# Variants of a minibinder against a mannose-6-phosphate isomerase domain protein

The target is a mannose-6-phosphate isomerase type II C-terminal domain-containing protein.

Target sequence: MEGLANYVKEDRPWGGFERFTLNEPTTVKIVSVKAGEAISLQTHANRDEFWRVLEGSGTITIDGGDFQAKAGDNYFGKRGMTHRVMGGEEGLRLLEIAFGAFDEQDITRLEDRYGRI

Starting binder sequence: MEGLTEGELMVAFYAEMMRIAKEHGFTQEEYIDLTKEMTKVVDDNGPEKALEALAELKKKLDAQ

Predicted structure:
Amino acid sequence: MEGLANYVKEDRPWGGFERFTLNEPTTVKIVSVKAGEAISLQTHANRDEFWRVLEGSGTITIDGGDFQAKAGDNYFGKRGMTHRVMGGEEGLRLLEIAFGAFDEQDITRLEDRYGRI
Amino acid sequence: MEGLTEGELMVAFYAEMMRIAKEHGFTQEEYIDLTKEMTKVVDDNGPEKALEALAELKKKLDAQ
Repeated sequence: MEGLANYVKEDRPWGGFERFTLNEPTTVKIVSVKAGEAISLQTHANRDEFWRVLEGSGTITIDGGDFQAKAGDNYFGKRGMTHRVMGGEEGLRLLEIAFGAFDEQDITRLEDRYGRI
Repeated sequence: MEGLTEGELMVAFYAEMMRIAKEHGFTQEEYIDLTKEMTKVVDDNGPEKALEALAELKKKLDAQ
């Protein structure tokens, strides 16, 4: 990815992500969640997030509401709202745009299937 | 652009949109509103037509 000075790709137990921009002025990621896996139930204090499902299906939780998600669906989570992404039988791949100060350490995990506190 | 996945097209579209917004001093609330508006263009017309709409927006903003 030429011209992307802040590009990273990271693996996680639930899948992983590619981050294309970092506070430039937004942060743009593609997030991949493996079939049957889930990102922790979490909140962020200093950013809002836009999500668009690109491929697959699953369950997206925002502020206590569960939504059956499929490709083409869009979601928006304001800072402070709880959210989680669970991959369906085919997994789920989504575009994420973060508005505000993005910091990987700005996270409060409320539930974590993988024992991370 | 035949051969790009929808994901690649969507990243390219939103990255260009954010670059334009930054160039013209948009506030954070304006970025959010623009994202919602342009996503509707994507939903209604597909990402290629949305890129054309974004180019027209840039042209109008640059004329100011």

Nothing was measured; all structures and effects on binding are computed predictions.

## Lys36Phe

With Lys36Phe, predicted binding goes up. Lysine at this position in the binder's second helix has no lasting contact, whereas phenylalanine rests against target Phe50 and Phe76. Covering these rings probably adds hydrophobic contact in this design. The change is carried forward.

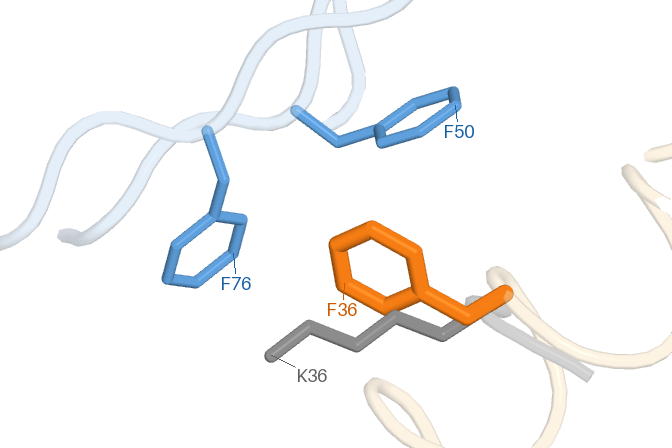
Lys36Phe, with the old side chain in gray, the new one in orange, and target Phe50 and Phe76 in blue. Only one of the repeated predictions is pictured each time, with dashes for its possible hydrogen bonds; only those that persist from model to model count as bonds in the text.

## Met17Ala

For Met17Ala, the computed result is parity with the best design so far. Neither side chain at this first-helix position engages the target steadily, which may explain the tolerance. Met17 stays.

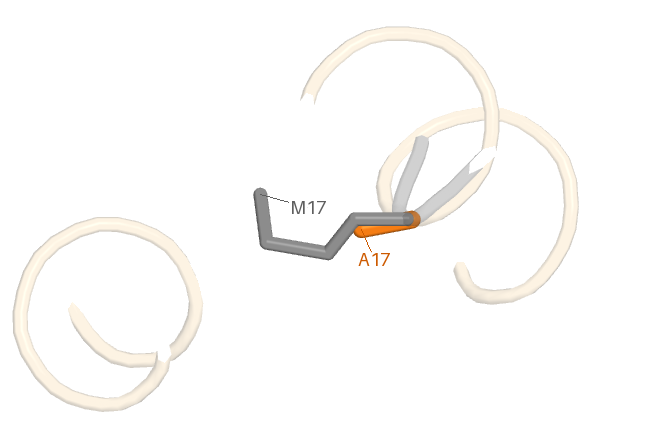
Met17Ala, with no target residue near enough to draw.

## Gly7Glu and Ala15Val

With Gly7Glu and Ala15Val, modelled binding comes out stronger. In the first helix, glycine only grazes target Ile30 and Leu54; glutamate lies against both and forms a salt bridge with target Arg93, although it also approaches the like charges of target Glu18 and Glu55. Valine adds contact with target Thr21 and Val28. Either change could supply the gain, and both are kept.

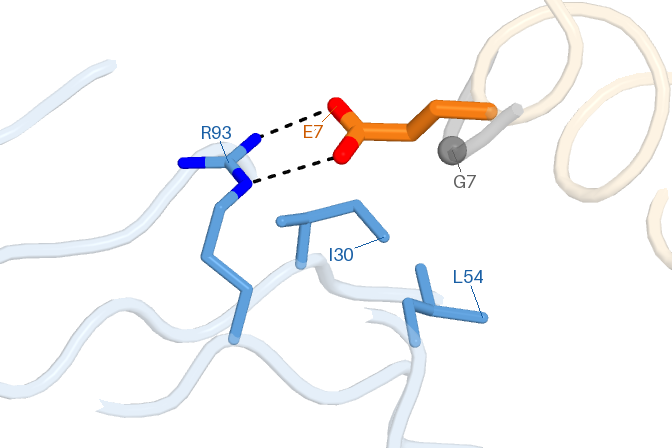
Gly7Glu beside target Ile30, Leu54 and Arg93.

## Glu7Lys, Tyr31Arg and Ile32Phe

Engagement is predicted to fade with Glu7Lys, Tyr31Arg and Ile32Phe. Lysine replaces the salt bridge with a positive charge beside target Arg93, a plausible source of repulsion. Arginine gains a hydrogen bond to target Thr26 but loses target Phe99, while phenylalanine keeps isoleucine's partners. None is retained.

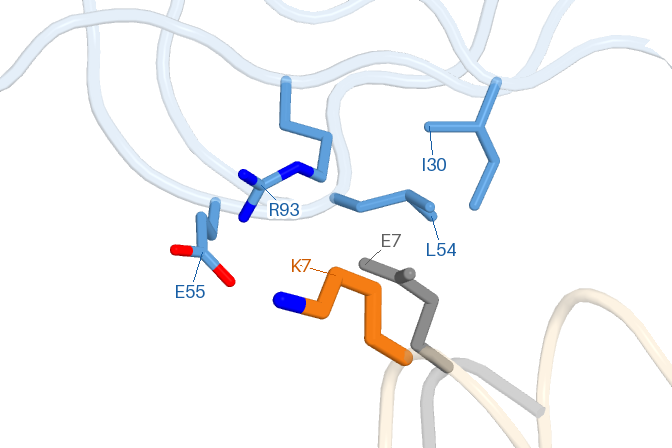
Glu7Lys among target Ile30, Leu54, Glu55 and Arg93.

## Met1Lys, Tyr31Trp and Phe36Val

Predicted binding goes down sharply with Met1Lys, Tyr31Trp and Phe36Val. The short valine no longer holds target Phe50 and Phe76, and tryptophan trades target Phe99 for Thr26. Binder position 1 has no steady contact either way. Reduced coverage of the target's aromatic patch may explain the drop.

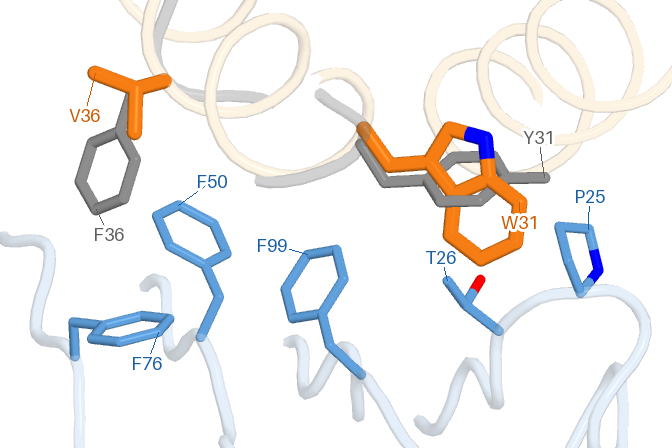
Tyr31Trp and Phe36Val with target Pro25, Thr26, Phe50, Phe76 and Phe99.

## Met18Asn and Thr39Met

For Met18Asn with Thr39Met, the modelled result matches the best design so far. Asparagine gives up target Ile97 and Phe99 but hydrogen-bonds to target Thr21 and Thr26. Binder Met39 keeps target Phe50 and also reaches Arg52. Gains and losses may cancel, and neither change is adopted.

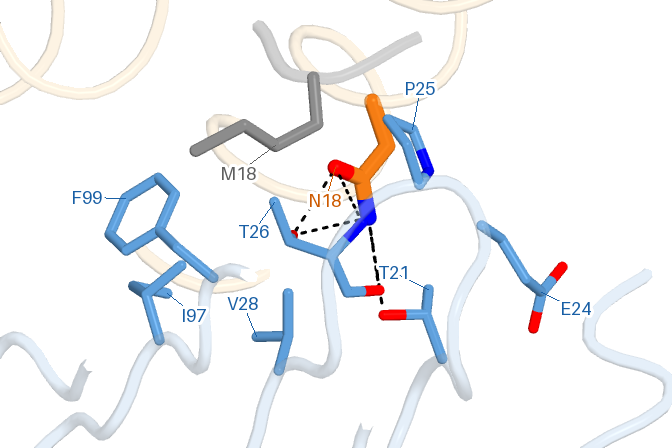
Met18Asn with target residues including Thr21, Thr26, Ile97 and Phe99.

## Glu7Tyr and Val15Tyr

With Glu7Tyr and Val15Tyr, computed binding comes out far weaker. Uncharged Tyr7 on the binder still touches target Arg93 but cannot form the salt bridge. Binder Tyr15 leaves target Thr21 and Val28 for Met1 and Leu4, and binder Met18 loses its packing too, suggesting that the bulky rings disturb how the first helix sits.

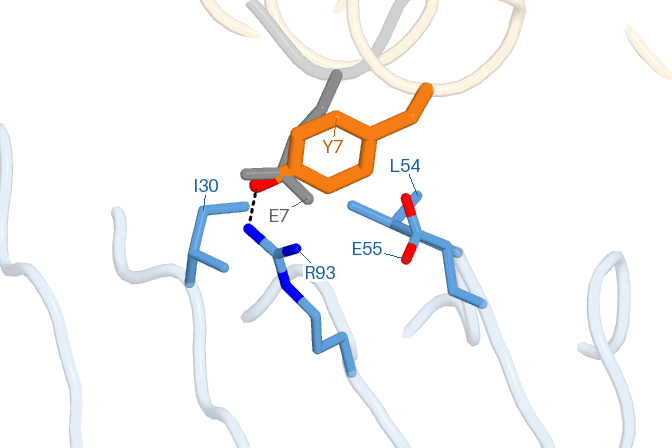
Glu7Tyr near target Ile30, Leu54, Glu55 and Arg93.

## Glu8Phe and Asp43Ser

Engagement is expected to remain steady with Glu8Phe and Asp43Ser. Phenylalanine merely brushes target Met1. Serine replaces the second helix's salt bridge to target Arg52 with a hydrogen bond, which may be an adequate substitute. The best design so far is unchanged.

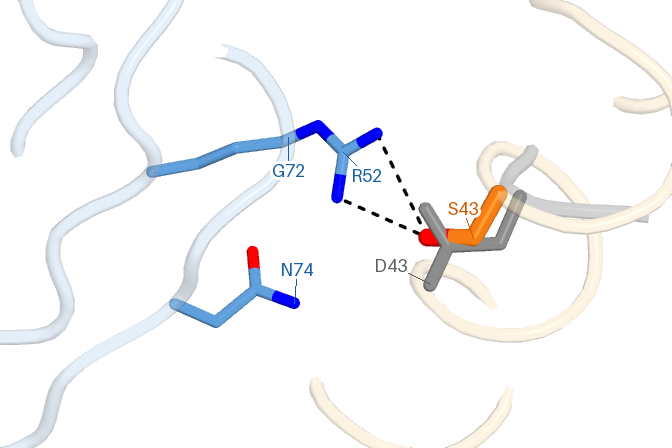
Asp43Ser with target Arg52, Gly72 and Asn74.

## Glu7Ile and Tyr14Val

With Glu7Ile and Tyr14Val, predicted binding falls. Isoleucine preserves contact with target Ile30 and Leu54 but forfeits the salt bridge to Arg93. Valine still meets target Leu95 and Ile97 and adds Val28, yet offers less surface than tyrosine. The lost charge, the lost ring or both could be responsible.

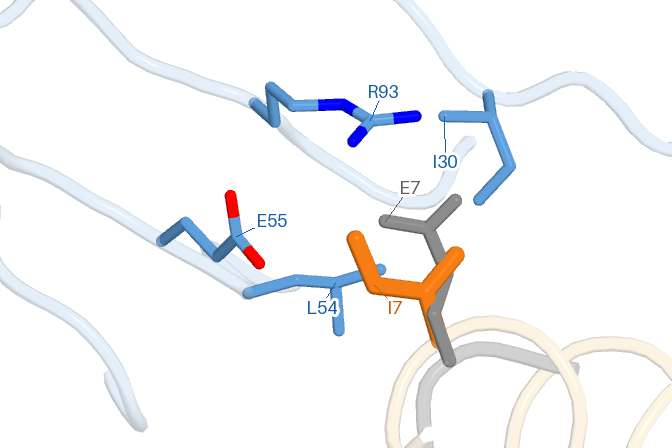
Glu7Ile beside target Ile30, Leu54, Glu55 and Arg93.

## Glu7Asp, Val11Tyr and Tyr31Thr

For Glu7Asp, Val11Tyr and Tyr31Thr, the computed result is a loss relative to the best design so far. The shorter aspartate keeps the bridge to target Arg93 but no longer rests on Ile30 and Leu54. Binder Tyr11 retains valine's partners, including target Phe20 and Ile30, while threonine loses target Pro25. Reduced packing is a possible cause.

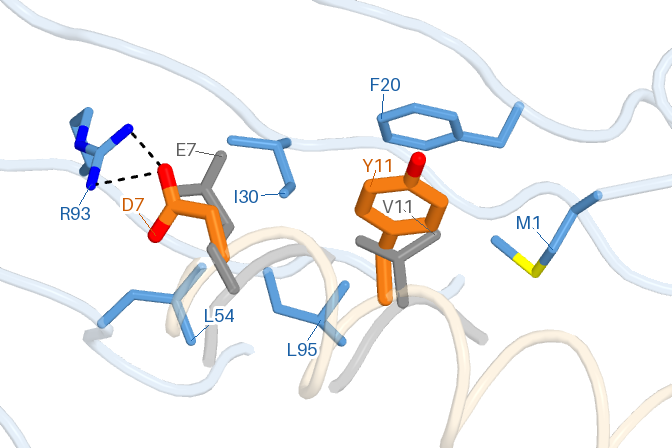
Glu7Asp and Val11Tyr with target residues including Phe20, Ile30, Leu54 and Arg93.

## Phe36Lys and Asp43Ser

With Phe36Lys and Asp43Ser, modelled binding comes out about equal to the best design so far. Serine again hydrogen-bonds to target Arg52. Unlike in the starting design, lysine now lies against target Phe76, so its hydrocarbon stem may partly replace the ring. The benefit of phenylalanine thus appears to depend on context. The binder keeps Phe36 and Asp43.

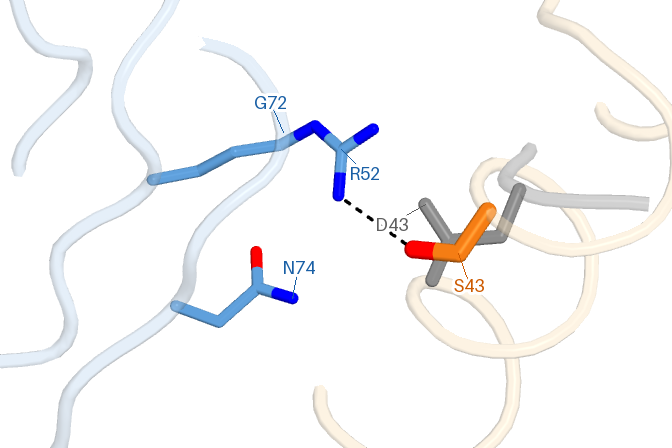
Asp43Ser near target Arg52, Gly72 and Asn74.

## Met10Ile, Val15Ile and Val42Leu

Engagement is predicted to intensify with Met10Ile, Val15Ile and Val42Leu. Binder position 10 shifts from target Arg52 to Leu54, while leucine settles against Arg52, which valine only skimmed. Binder position 15 keeps target Thr21 and exchanges Val28 for Phe20. Binder Tyr14 also gains target Phe50 and Arg52. The side chains probably fit the target's strands better as a set, and all three are carried forward.

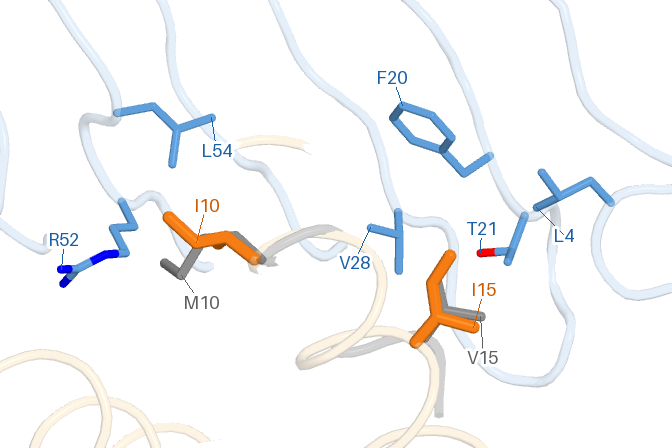
Val15Ile and Met10Ile with target residues including Phe20, Thr21, Arg52 and Leu54.

## Met1Asn, Tyr14Trp and Thr39Ala

Predicted binding drops steeply with Met1Asn, Tyr14Trp and Thr39Ala. Tryptophan keeps target Phe50, Leu95 and Ile97 but loses Arg52, and alanine hardly reaches target Phe50, on which threonine rested. Binder position 1 remains without a steady partner. An oversized ring, a gap left by alanine, or both may be at fault.

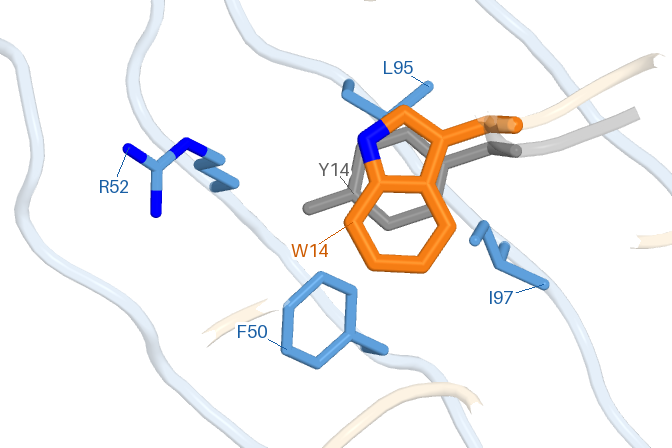
Tyr14Trp among target Phe50, Arg52, Leu95 and Ile97.

## Tyr14Glu, Lys22Leu and Tyr31Asn

For Tyr14Glu, Lys22Leu and Tyr31Asn, the computed result is a large loss. The binder cannot be placed reliably, so its new contacts are unknown. A charge facing target Phe50, Leu95 and Ile97 would plausibly be costly, but the variant also replaces the lysine touching target Pro25 and the tyrosine touching target Thr26 and Phe99.

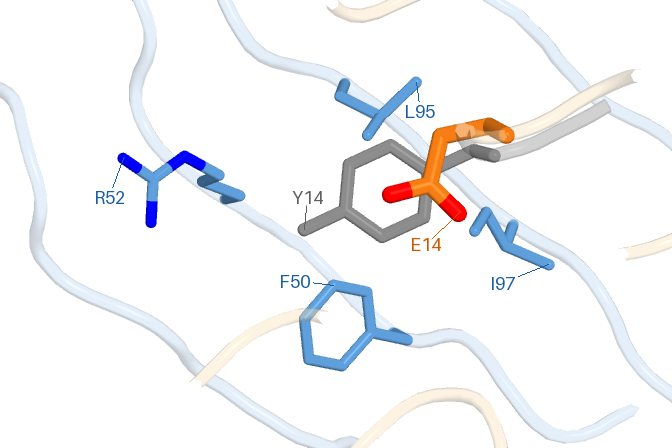
Tyr14Glu with target Phe50, Arg52, Leu95 and Ile97.

## Tyr14Ile

With Tyr14Ile, modelled binding comes out far weaker than for the best design so far. Isoleucine keeps target Leu95 and Ile97 and picks up Val28, but loses Phe50 and Arg52. Because this change is made alone, it suggests that hydrophobicity is insufficient here and that tyrosine's reach and flat shape matter.

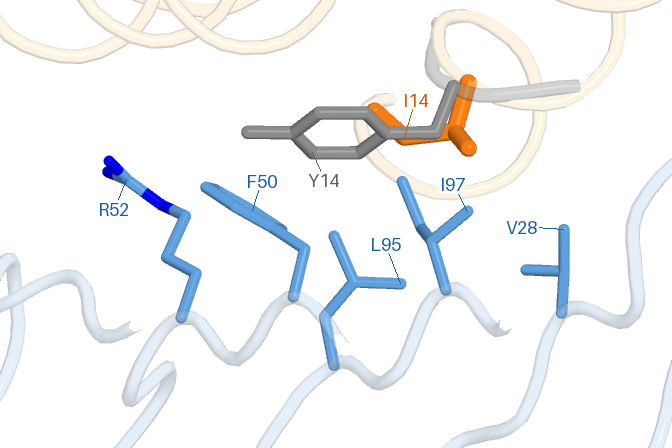
Tyr14Ile among target Val28, Phe50, Arg52, Leu95 and Ile97.

## Arg19Thr, Ile32Leu and Phe36Met

Engagement is expected to weaken with Arg19Thr, Ile32Leu and Phe36Met. Threonine loses only a glancing contact with target Gly3. Leucine still meets target Phe76 and Phe99, and methionine still meets target Phe50 and Phe76. The contacts do not explain this loss.

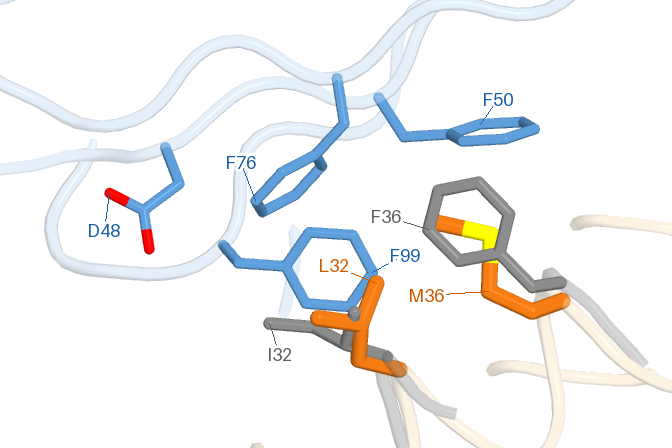
Ile32Leu and Phe36Met with target Asp48, Phe50, Phe76 and Phe99.

## Glu2Tyr

With Glu2Tyr, predicted binding stays put. The position lies in a binder loop, where neither side chain makes a lasting contact with the target. The change is not kept.

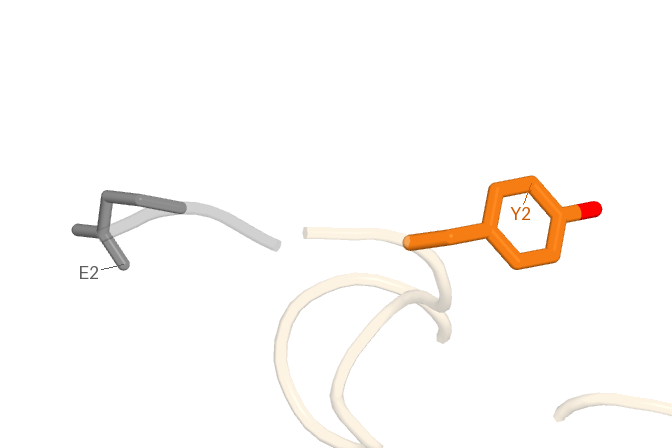
Glu2Tyr, with the old binder laid onto the new pose and no target residue near enough to draw.

## Tyr14His, Leu42Lys and Asp43His

For Tyr14His, Leu42Lys and Asp43His, the modelled result is a severe loss, and no dependable bound structure emerges. All three original residues contact target Arg52. Adding a positive charge and removing a negative one beside that arginine could be unfavorable, as could the smaller, more polar ring at binder position 14.

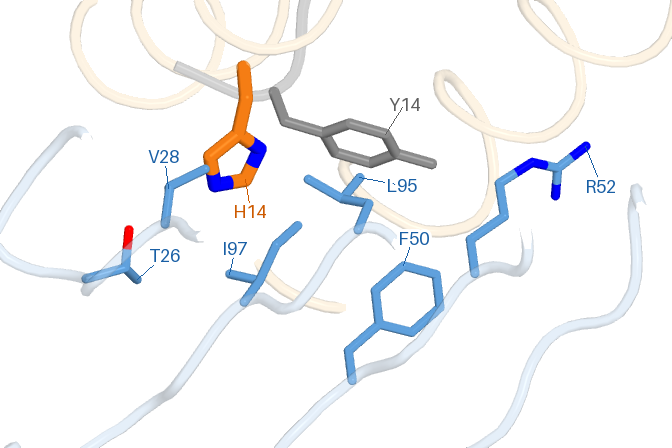
Tyr14His with target residues including Phe50, Arg52, Leu95 and Ile97.

## The final design and what the predictions favor

The best design overall carries Gly7Glu, Met10Ile, Ala15Ile (by way of valine), Lys36Phe and Val42Leu. It is predicted to bind far better than the starting design, with a confidently modelled interface.

Final binder sequence: MEGLTEEELIVAFYIEMMRIAKEHGFTQEEYIDLTFEMTKVLDDNGPEKALEALAELKKKLDAQ

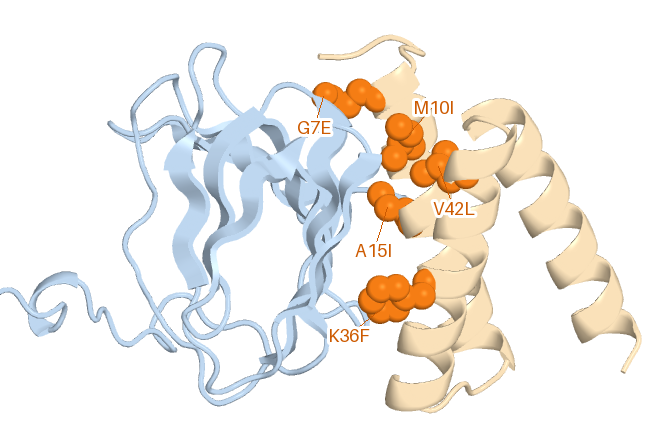
The final complex, with the target in pale blue, the binder in pale orange and side chains that differ from the start as orange spheres.

The predictions favor two helices that cover the target's largely hydrophobic strands and pair with the arginines there. On the binder's first helix, Tyr14 has the clearest support: it spans target Phe50, Arg52, Leu95 and Ile97, and every variant replacing it fares worse. Glutamate is favored at binder position 7, where it combines packing with a salt bridge to target Arg93. Branched hydrophobic residues suit binder positions 10, 11 and 15. The evidence for these four positions comes only from combined changes.

On the second helix, the predictions favor Tyr31, Ile32, Phe36 and Thr39 over the patch formed by target Phe50, Phe76 and Phe99, although one variant tolerates lysine at position 36. Beside target Arg52, they favor leucine at binder position 42 and accept aspartate or serine at 43. The changes tried at binder positions 2, 8 and 17 make little difference.

The models argue most directly against exchanging binder Tyr14 for a smaller aliphatic residue. Less directly, they argue against other replacements there, positive charges beside target Arg93 or Arg52, bulky rings at binder positions 7 and 15, and side chains too short to reach the target's aromatic patch.